Side-chain choices in a minibinder against CheD

How can a binder grip a surface made mostly of loops, where hydrophobic side chains lie among exposed backbone and charged groups? Covering a greasy patch is usually favorable, but burying the polar atoms beside it costs energy unless they find new partners. This is the problem an 82-residue helical minibinder faces on the probable chemoreceptor glutamine deamidase CheD from Haloarculaceae.

Target sequence: MAALPAESDTSERIKVSIADYAVAEAGTISTSGLGSCLGLAIYDPEAGVSALVHPMLPRRDGNDDRPPERFVDSGIDVVVDALLEHGASKASLRAKIAGGAAVVDFGSDDGDSIGDRNIEVAREELSDRGIELVGEEVGGDCGRTVKVDAATGDVNVSRTDGEETTL

Starting binder sequence: QSLREAYLEGFRELRALLGPDGGLQESFPRKMQEVYERIARERGAEAAIRFTDFMSDLLYELGPRLKSMSDEAFLEYLRERQ

A model of the two together, with the target as the first chain:
């Protein structure tokens, strides 16, 4: 039984918690609190379906015991699988990322910030899977909020300094 | 309540949800979101984002050993970064 159309002044809003994900065909999928974490959107513009995942850490160990959506690499796999279950085609998938900032400088001599590592892993793992990365709003020192239009894959990124960007 | 005390409270709540093998309890994402929103409401978005970055760093560097990090060690960690 189809519900009567909601009045158009109320859009569905799906909030993605830190280290979680969602997939939708309509409404807005959003996540906030992006410092070093990534908001990683993958979508199929032909099928009209989008996913958003909010991983905190760059790579999952080879052990399968830990939740996959917490990591950039396995988080990509989780949302790709969910998109395919919702009718997406692997060949049509595109991606956009935001976040990976260095809001706190941890001062490690041996490595990039976790933010930098998250960005690097996202670029590498998307490329390895043949998913085109078509937009980025990453790095810097500002926090971010991401909103995804589920039907189109349009992404609005709001920064804590007041700047907004559409990807 | 000081910012440092708010961070310690959030740290304690999240530490309690760590498994001994480094796995996060299923409720961890919801708790992280709750702590983020509480700190953002009381201290502003920048403070809340700094907290999530501290937790991400600790999860990355310590993994399962984060479960064993004492309150005092966490406060020292914060002092070094403030």
């Amino acid at each position: 039984m189809a519900a009567l159309p909601a009045e158009s002044d109320t859009s569905e809003r799906i909030k993605v918690s830190i280290a979680d994900y969602a997939v939708a065909e309509a409404g807005t999928i959003s996540t906030s609190g992006l410092g070093s974490c990534l908001g990683l959107a993958i979508y199929d513009p032909e099928a009209g379906v989008s996913a958003l995942v909010h991983p905190m850490l760059p790579r999952r160990d080879g052990n399968d015991d830990r939740p996959p959506e917490r990591f950039v690499d396995s988080g990509i796999d989780v949302v790709v699988d969910a998109l395919l279950e919702h009718g997406a085609s692997k060949a049509s998938l595109r991606a956009k990322i935001a976040g990976g900032a260095a809001v706190v400088d941890f001062g490690s001599d041996d490595g990039d910030s976790i933010g930098d590592r998250n960005i690097e892993v996202a670029r590498e793992e998307l490329s390895d899977r043949g998913i085109e990365l078509v937009g980025e709003e990453v790095g810097g020192d500002c926090g971010r909020t991401v909103k995804v239009d589920a039907a189109t894959g349009d992404v609005n990124v709001s920064r804590t300094d007041g700047e907004e960007t559409t990807l | 309540q000081s910012l440092r005390e708010a961070y310690l409270e959030g740290f304690r709540e999240l530490r309690a949800l760590l498994g001994p093998d480094g796995g996060l309890q299923e409720s961890f994402p919801r708790k992280m979101q709750e702590v983020y929103e509480r700190i953002a409401r009381e201290r502003g978005a920048e403070a809340a984002i700094r907290f999530t970055d501290f937790m991400s760093d600790l999860l990355y560097e310590l993994g399962p050993r984060l479960k064993s990090m004492s309150d005092e060690a966490f406060l020292e960690y914060l002092r070094e970064r403030q």

Every structure here is a model, and every verdict on binding is computed from it rather than measured. Each variant carries substitutions in the binder and is compared with the incumbent, the best design so far, from which it is made. At the start, the binder meets the target through helices 2 and 3 and the loop before helix 2.

1. What happens when M32A in helix 2 is combined with G63R in a loop? Result: Predicted affinity falls. In the incumbent, M32 rests against target I18 and M56, while G63 has no lasting contact. The variant cannot be placed reliably, so its contacts are unknown. Alanine is probably too short to cover that hydrophobic patch, though the new arginine may share the blame.

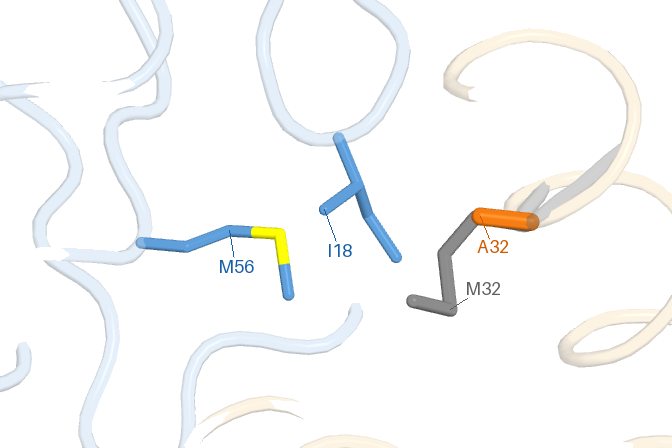
M32A overlaid on the earlier pose, with the old side chain gray, the new one orange, and target I18 and M56 blue. Dashes in these pictures mark polar contacts in a single prediction; a bond that most other predictions lack is treated as absent in the text.

2. How does the binder fare with Q33R in helix 2 and R50A in helix 3? Result: Predicted affinity falls sharply. Q33 ordinarily lies against target S17, and R50 against target V104. With one side chain enlarged and the other cut back, the model finds no dependable binding arrangement, and their effects cannot be separated.

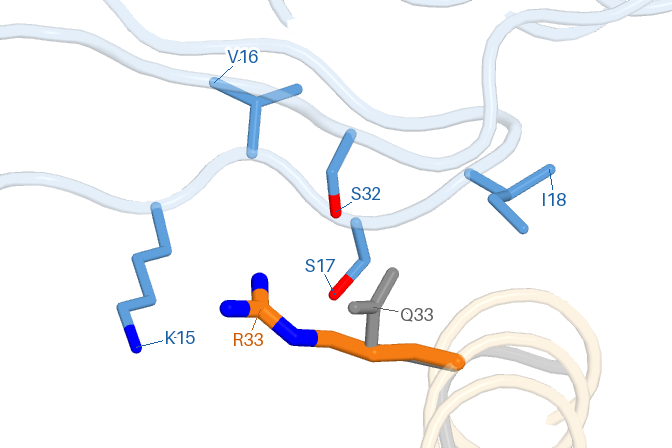
Q33R overlaid on the earlier pose, near target K15, S17 and I18.

3. Does F54L, in helix 3, make a difference? Result: Predicted affinity is essentially unchanged, and the incumbent stays. Phenylalanine touches target V104 and F106, whereas leucine keeps only the contact with F106. A smaller hydrophobic side chain therefore seems sufficient here.

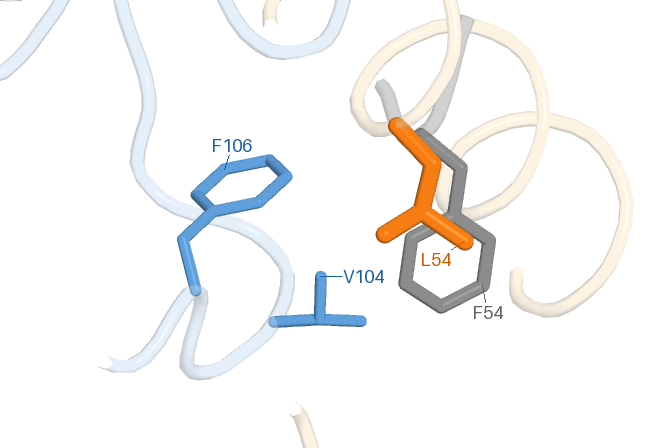
F54L beside target V104 and F106.

4. What follows from making D53L and Y60Q together in helix 3? Result: There is a large fall in predicted affinity. The incumbent's D53 sits against target G35, S36 and F106, hydrogen bonding to both the backbone and the side chain of S36. Its Y60 lies on target L57, P58, I114 and R117 and hydrogen bonds to that arginine. The variant's placement is uncertain, but leucine's side chain cannot hydrogen bond and glutamine lacks a broad ring, so either could contribute.

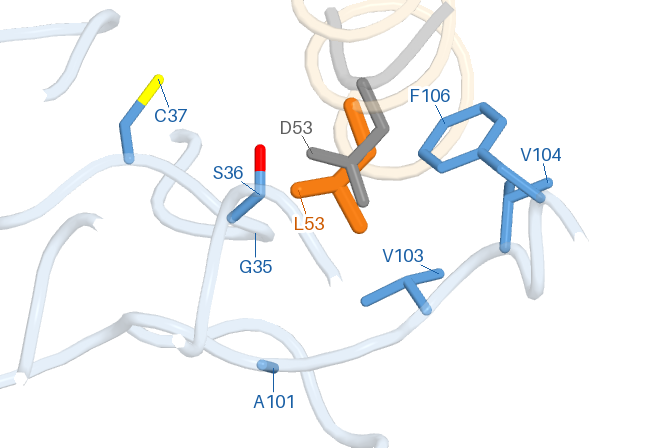
D53L overlaid on the earlier pose, near target G35, S36 and F106.

5. Suppose Q33R is paired with E46R, in helix 3: what then? Result: Predicted affinity falls. The substitutions replace the glutamine next to target S17 and the glutamate that hydrogen bonds to target T160, and no trustworthy complex emerges. Losing that bond or adding positive charge could be responsible, but neither substitution is tested alone.

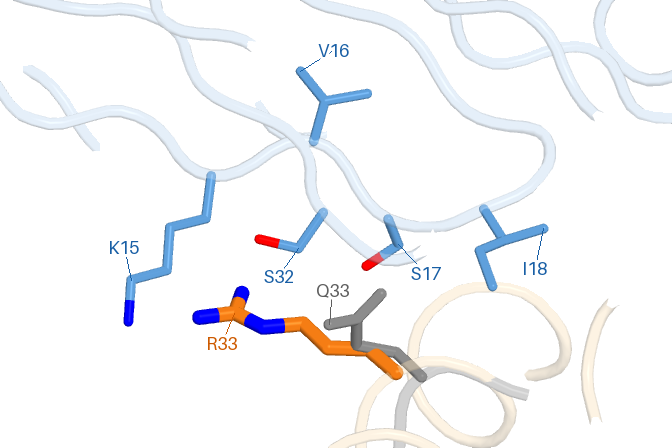
Q33R with target V16, S17, I18 and S32.

6. What does I49K do in helix 3? Result: Predicted affinity falls steeply. Isoleucine fits against target G33, V103 and G143, where the glycines allow a close approach to the backbone. The model cannot settle on a position for the variant. A likely reason is that lysine brings a charge into a snug site suited to a nonpolar group.

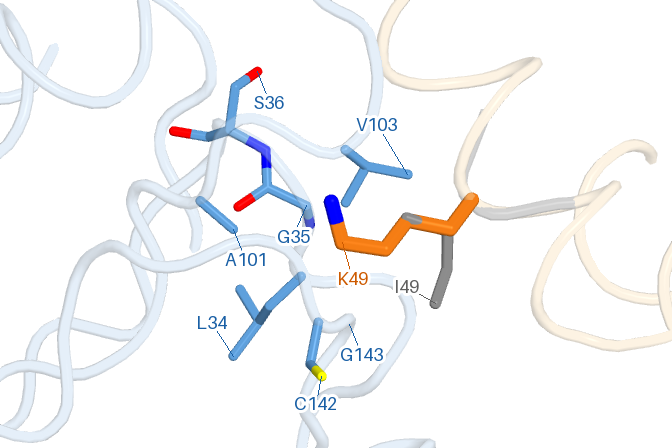
I49K overlaid on the earlier pose, near target L34, V103 and G143.

7. How does D53I perform on its own? Result: It lowers predicted affinity. Aspartate's hydrogen bonds to target S36 are impossible for an isoleucine side chain, and the variant has no well-defined docking. This suggests that the target loop needs a polar partner, has little room for a branched hydrocarbon, or both.

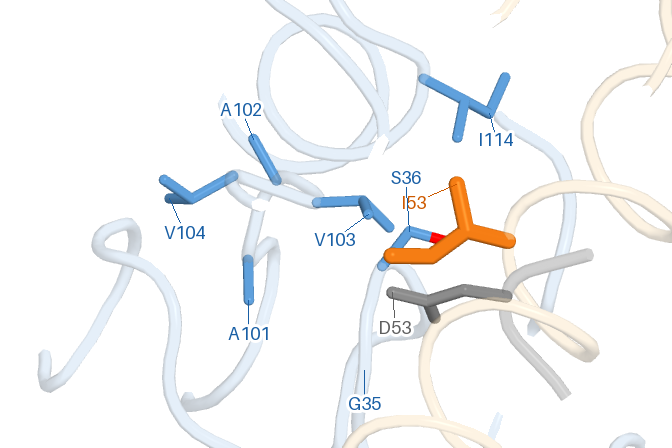
D53I among target G35, S36, V103 and V104.

8. What is the effect of an aromatic ring at position 50, through R50F? Result: Predicted affinity falls a long way. Arginine leans on target V104, which might seem a natural neighbor for phenylalanine, yet the variant yields no convincing complex. Arginine's reach or charge may matter, but its contact with valine does not explain so large a loss.

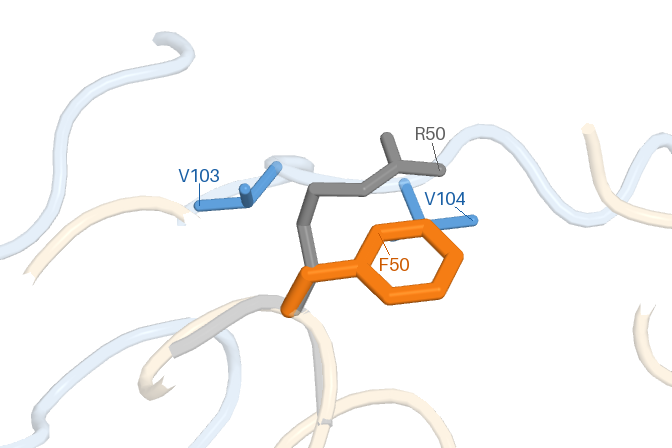
R50F overlaid on the earlier pose, beside target V103 and V104.

9. What comes of Q25E, in the loop before helix 2, together with D53S? Result: Predicted affinity rises, and this variant becomes the incumbent. Q25 has no stable partner, but E25 hydrogen bonds through its backbone to target R70. S53 keeps the bond to the backbone of target S36 while giving up aspartate's other contacts. Elsewhere, binder Y7 bonds to the backbone of target D105, binder F28 and P29 meet target M56 and D20 respectively, and binder F54 leaves target V104. Serine may satisfy the loop without burying a charge, although the credit belongs to the pair.

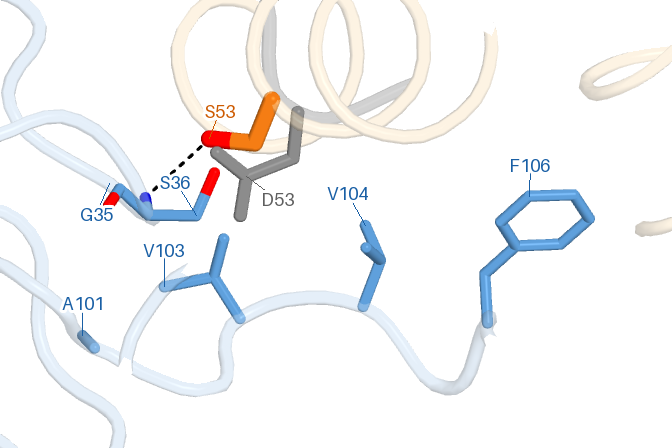
D53S among target G35, S36, V104 and F106.

10. How does this incumbent respond to Q33R with M55F, in helix 3? Result: Its predicted affinity falls. In the incumbent, Q33 touches target S17 and also hydrogen bonds to the backbone of target I18, while M55 makes no consistent contact. The variant's contacts cannot be read with confidence. Arginine may fit poorly at position 33, but phenylalanine could also disturb the binder's own packing.

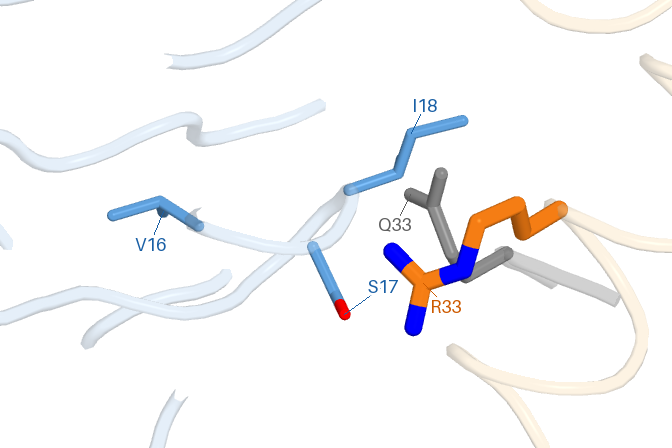
Q33R overlaid on the earlier pose, along target V16, S17 and I18.

11. What about a flexible, uncharged side chain, as in R50M? Result: The fall in predicted affinity is large. R50 now lies across target V103 and V104, and with methionine the binding mode is unresolved. Since methionine resembles arginine's hydrocarbon stem, the charged tip may be what matters, though no target partner for that charge is evident.

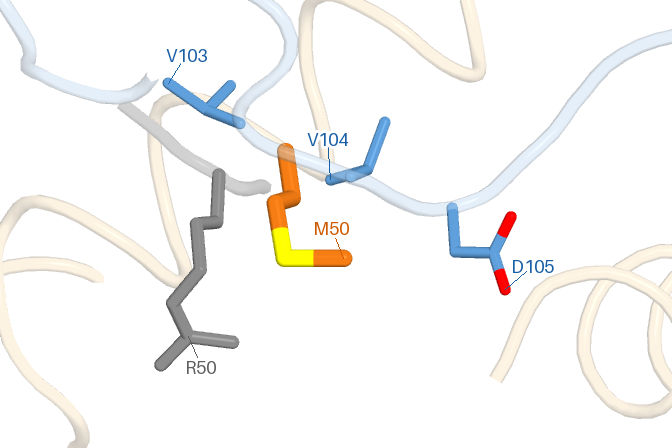
R50M overlaid on the earlier pose, beside target V103, V104 and D105.

12. What happens with Y60S, which keeps a hydroxyl on a shorter side chain? Result: Predicted affinity falls. Tyrosine spans target L57, P58 and I114, but serine reaches only I114. Binder F54 regains target V104, while binder Y7 loses its bond to target D105 and binder Q33 loses target S17 and I18. The ring appears to cover this hydrophobic surface and may help to seat the rest of the binder.

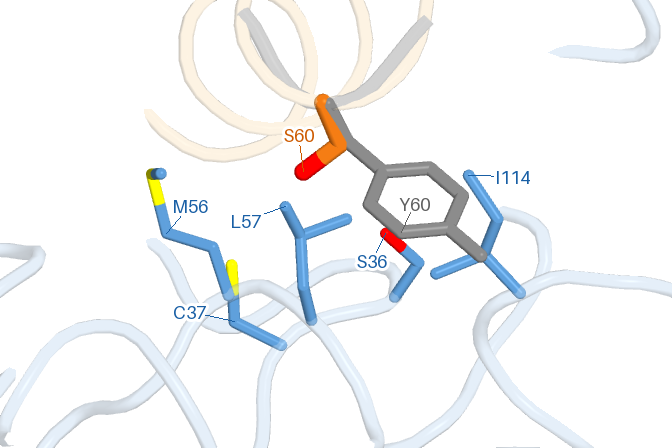
Y60S near target M56, L57 and I114, with the old binder overlaid on the new pose.

13. Where does R50Y lead when joined by R81E, in helix 5? Result: Predicted affinity falls, and the binder docks differently. In the incumbent, R50 contacts target V103 and V104, while R81 touches target F106 and G107 and bonds to the latter's backbone. In the variant, Y50 sits on target I18 and M56, and E81 only grazes target S17. Either arginine, or both, may help to orient the binder.

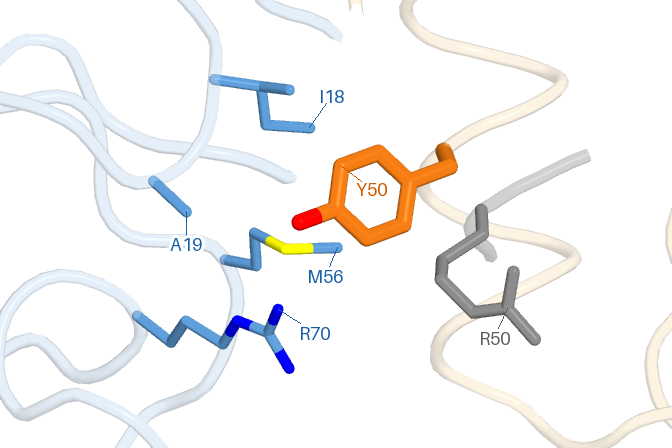
R50Y near target I18, A19 and M56, with the old binder overlaid on the new pose.

14. What does L24T change in the loop before helix 2? Result: Predicted affinity rises, and the substitution is carried forward. Leucine contacts target R66 and R70, whereas threonine contacts target D65 and R66. The backbone of binder G23 gains a hydrogen bond to target R70, and binder Y7 meets target F106. Meanwhile binder P29 parts from target R70, and binder D57 loses a bond to target S36. A small polar residue plausibly suits this charged patch and gives the loop's backbone better access.

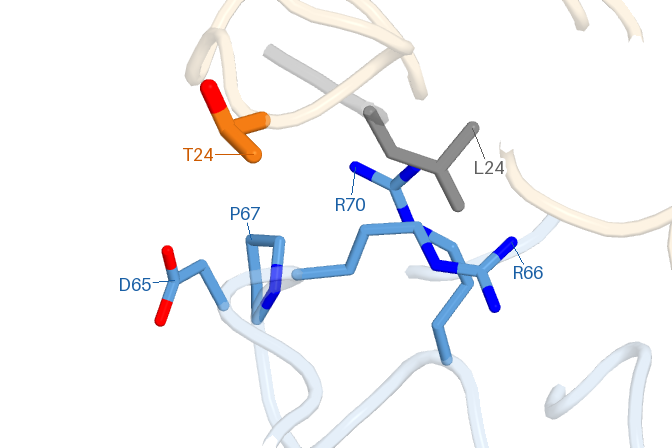
L24T beside target D65, R66, P67 and R70.

15. How does P29R, in helix 2, affect the design? Result: Predicted affinity falls heavily. Arginine keeps proline's contacts with target A19 and D20 and adds a salt bridge to D20. Binder E25 also gains contact with target P67 and a salt bridge to target R70. However, binder G23 loses its bond to that arginine, binder T24 leaves target D65, and binder Y7 leaves target F106. Proline's rigidity may shape the neighboring loop, and salt bridges, which compete with water, need not repay its loss.

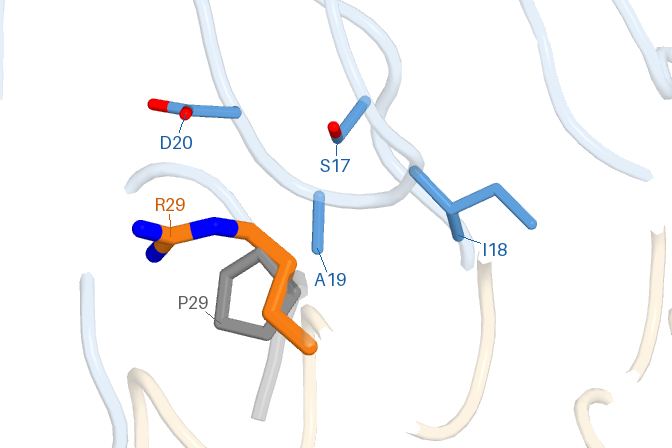
P29R with target S17, I18, A19 and D20.

16. What is the consequence of D57A in helix 3? Result: Predicted affinity rises sharply, making this variant the incumbent. Aspartate presses against target F106, while alanine only brushes target V104, F106 and I114. Binder Y60 gains contact with target R117, and binder Y36 loses contact with target S32. The likely benefit is the removal of a carboxylate from hydrophobic surroundings, where it no longer has a hydrogen bond to the target.

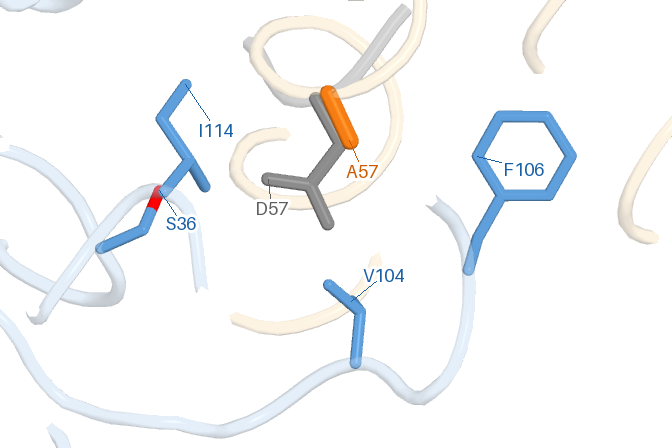
D57A among target S36, V104, F106 and I114.

The best design overall carries L24T, Q25E, D53S and D57A. Its interface is modelled with confidence, and its predicted affinity is far above that of the start.

Final binder sequence: QSLREAYLEGFRELRALLGPDGGTEESFPRKMQEVYERIARERGAEAAIRFTSFMSALLYELGPRLKSMSDEAFLEYLRERQ

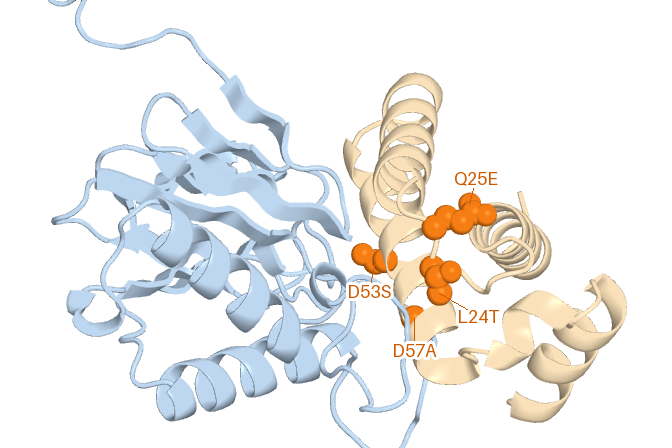
The whole final complex, with the target pale blue, the binder pale orange, and side chains that differ from the start as orange spheres.

What does this target want from a binder? Along helix 3, the predictions favor nonpolar isoleucine at 49, arginine at 50, and a tyrosine at 60 that covers target L57, P58 and I114 and bonds to target R117. Between them they favor small, uncharged residues: alanine at 57 and, on the evidence of a paired substitution, serine at 53 facing the backbone of target S36. Position 54 accepts phenylalanine or leucine. In the final model, F54 joins binder Y7, L58, E61, Y77 and L78 around target F106.

On the other side of the interface, the predictions favor small, polar threonine at 24, a loop backbone able to bond to target R70, and proline at 29. They also lean toward keeping binder M32, Q33, E46 and R81, although these are only ever changed alongside another residue. They argue against lysine at 49, an acid at 57, bulky hydrocarbons at 53, hydrophobic replacements at 50, removing the ring at 60, and trading the proline at 29 for a salt bridge.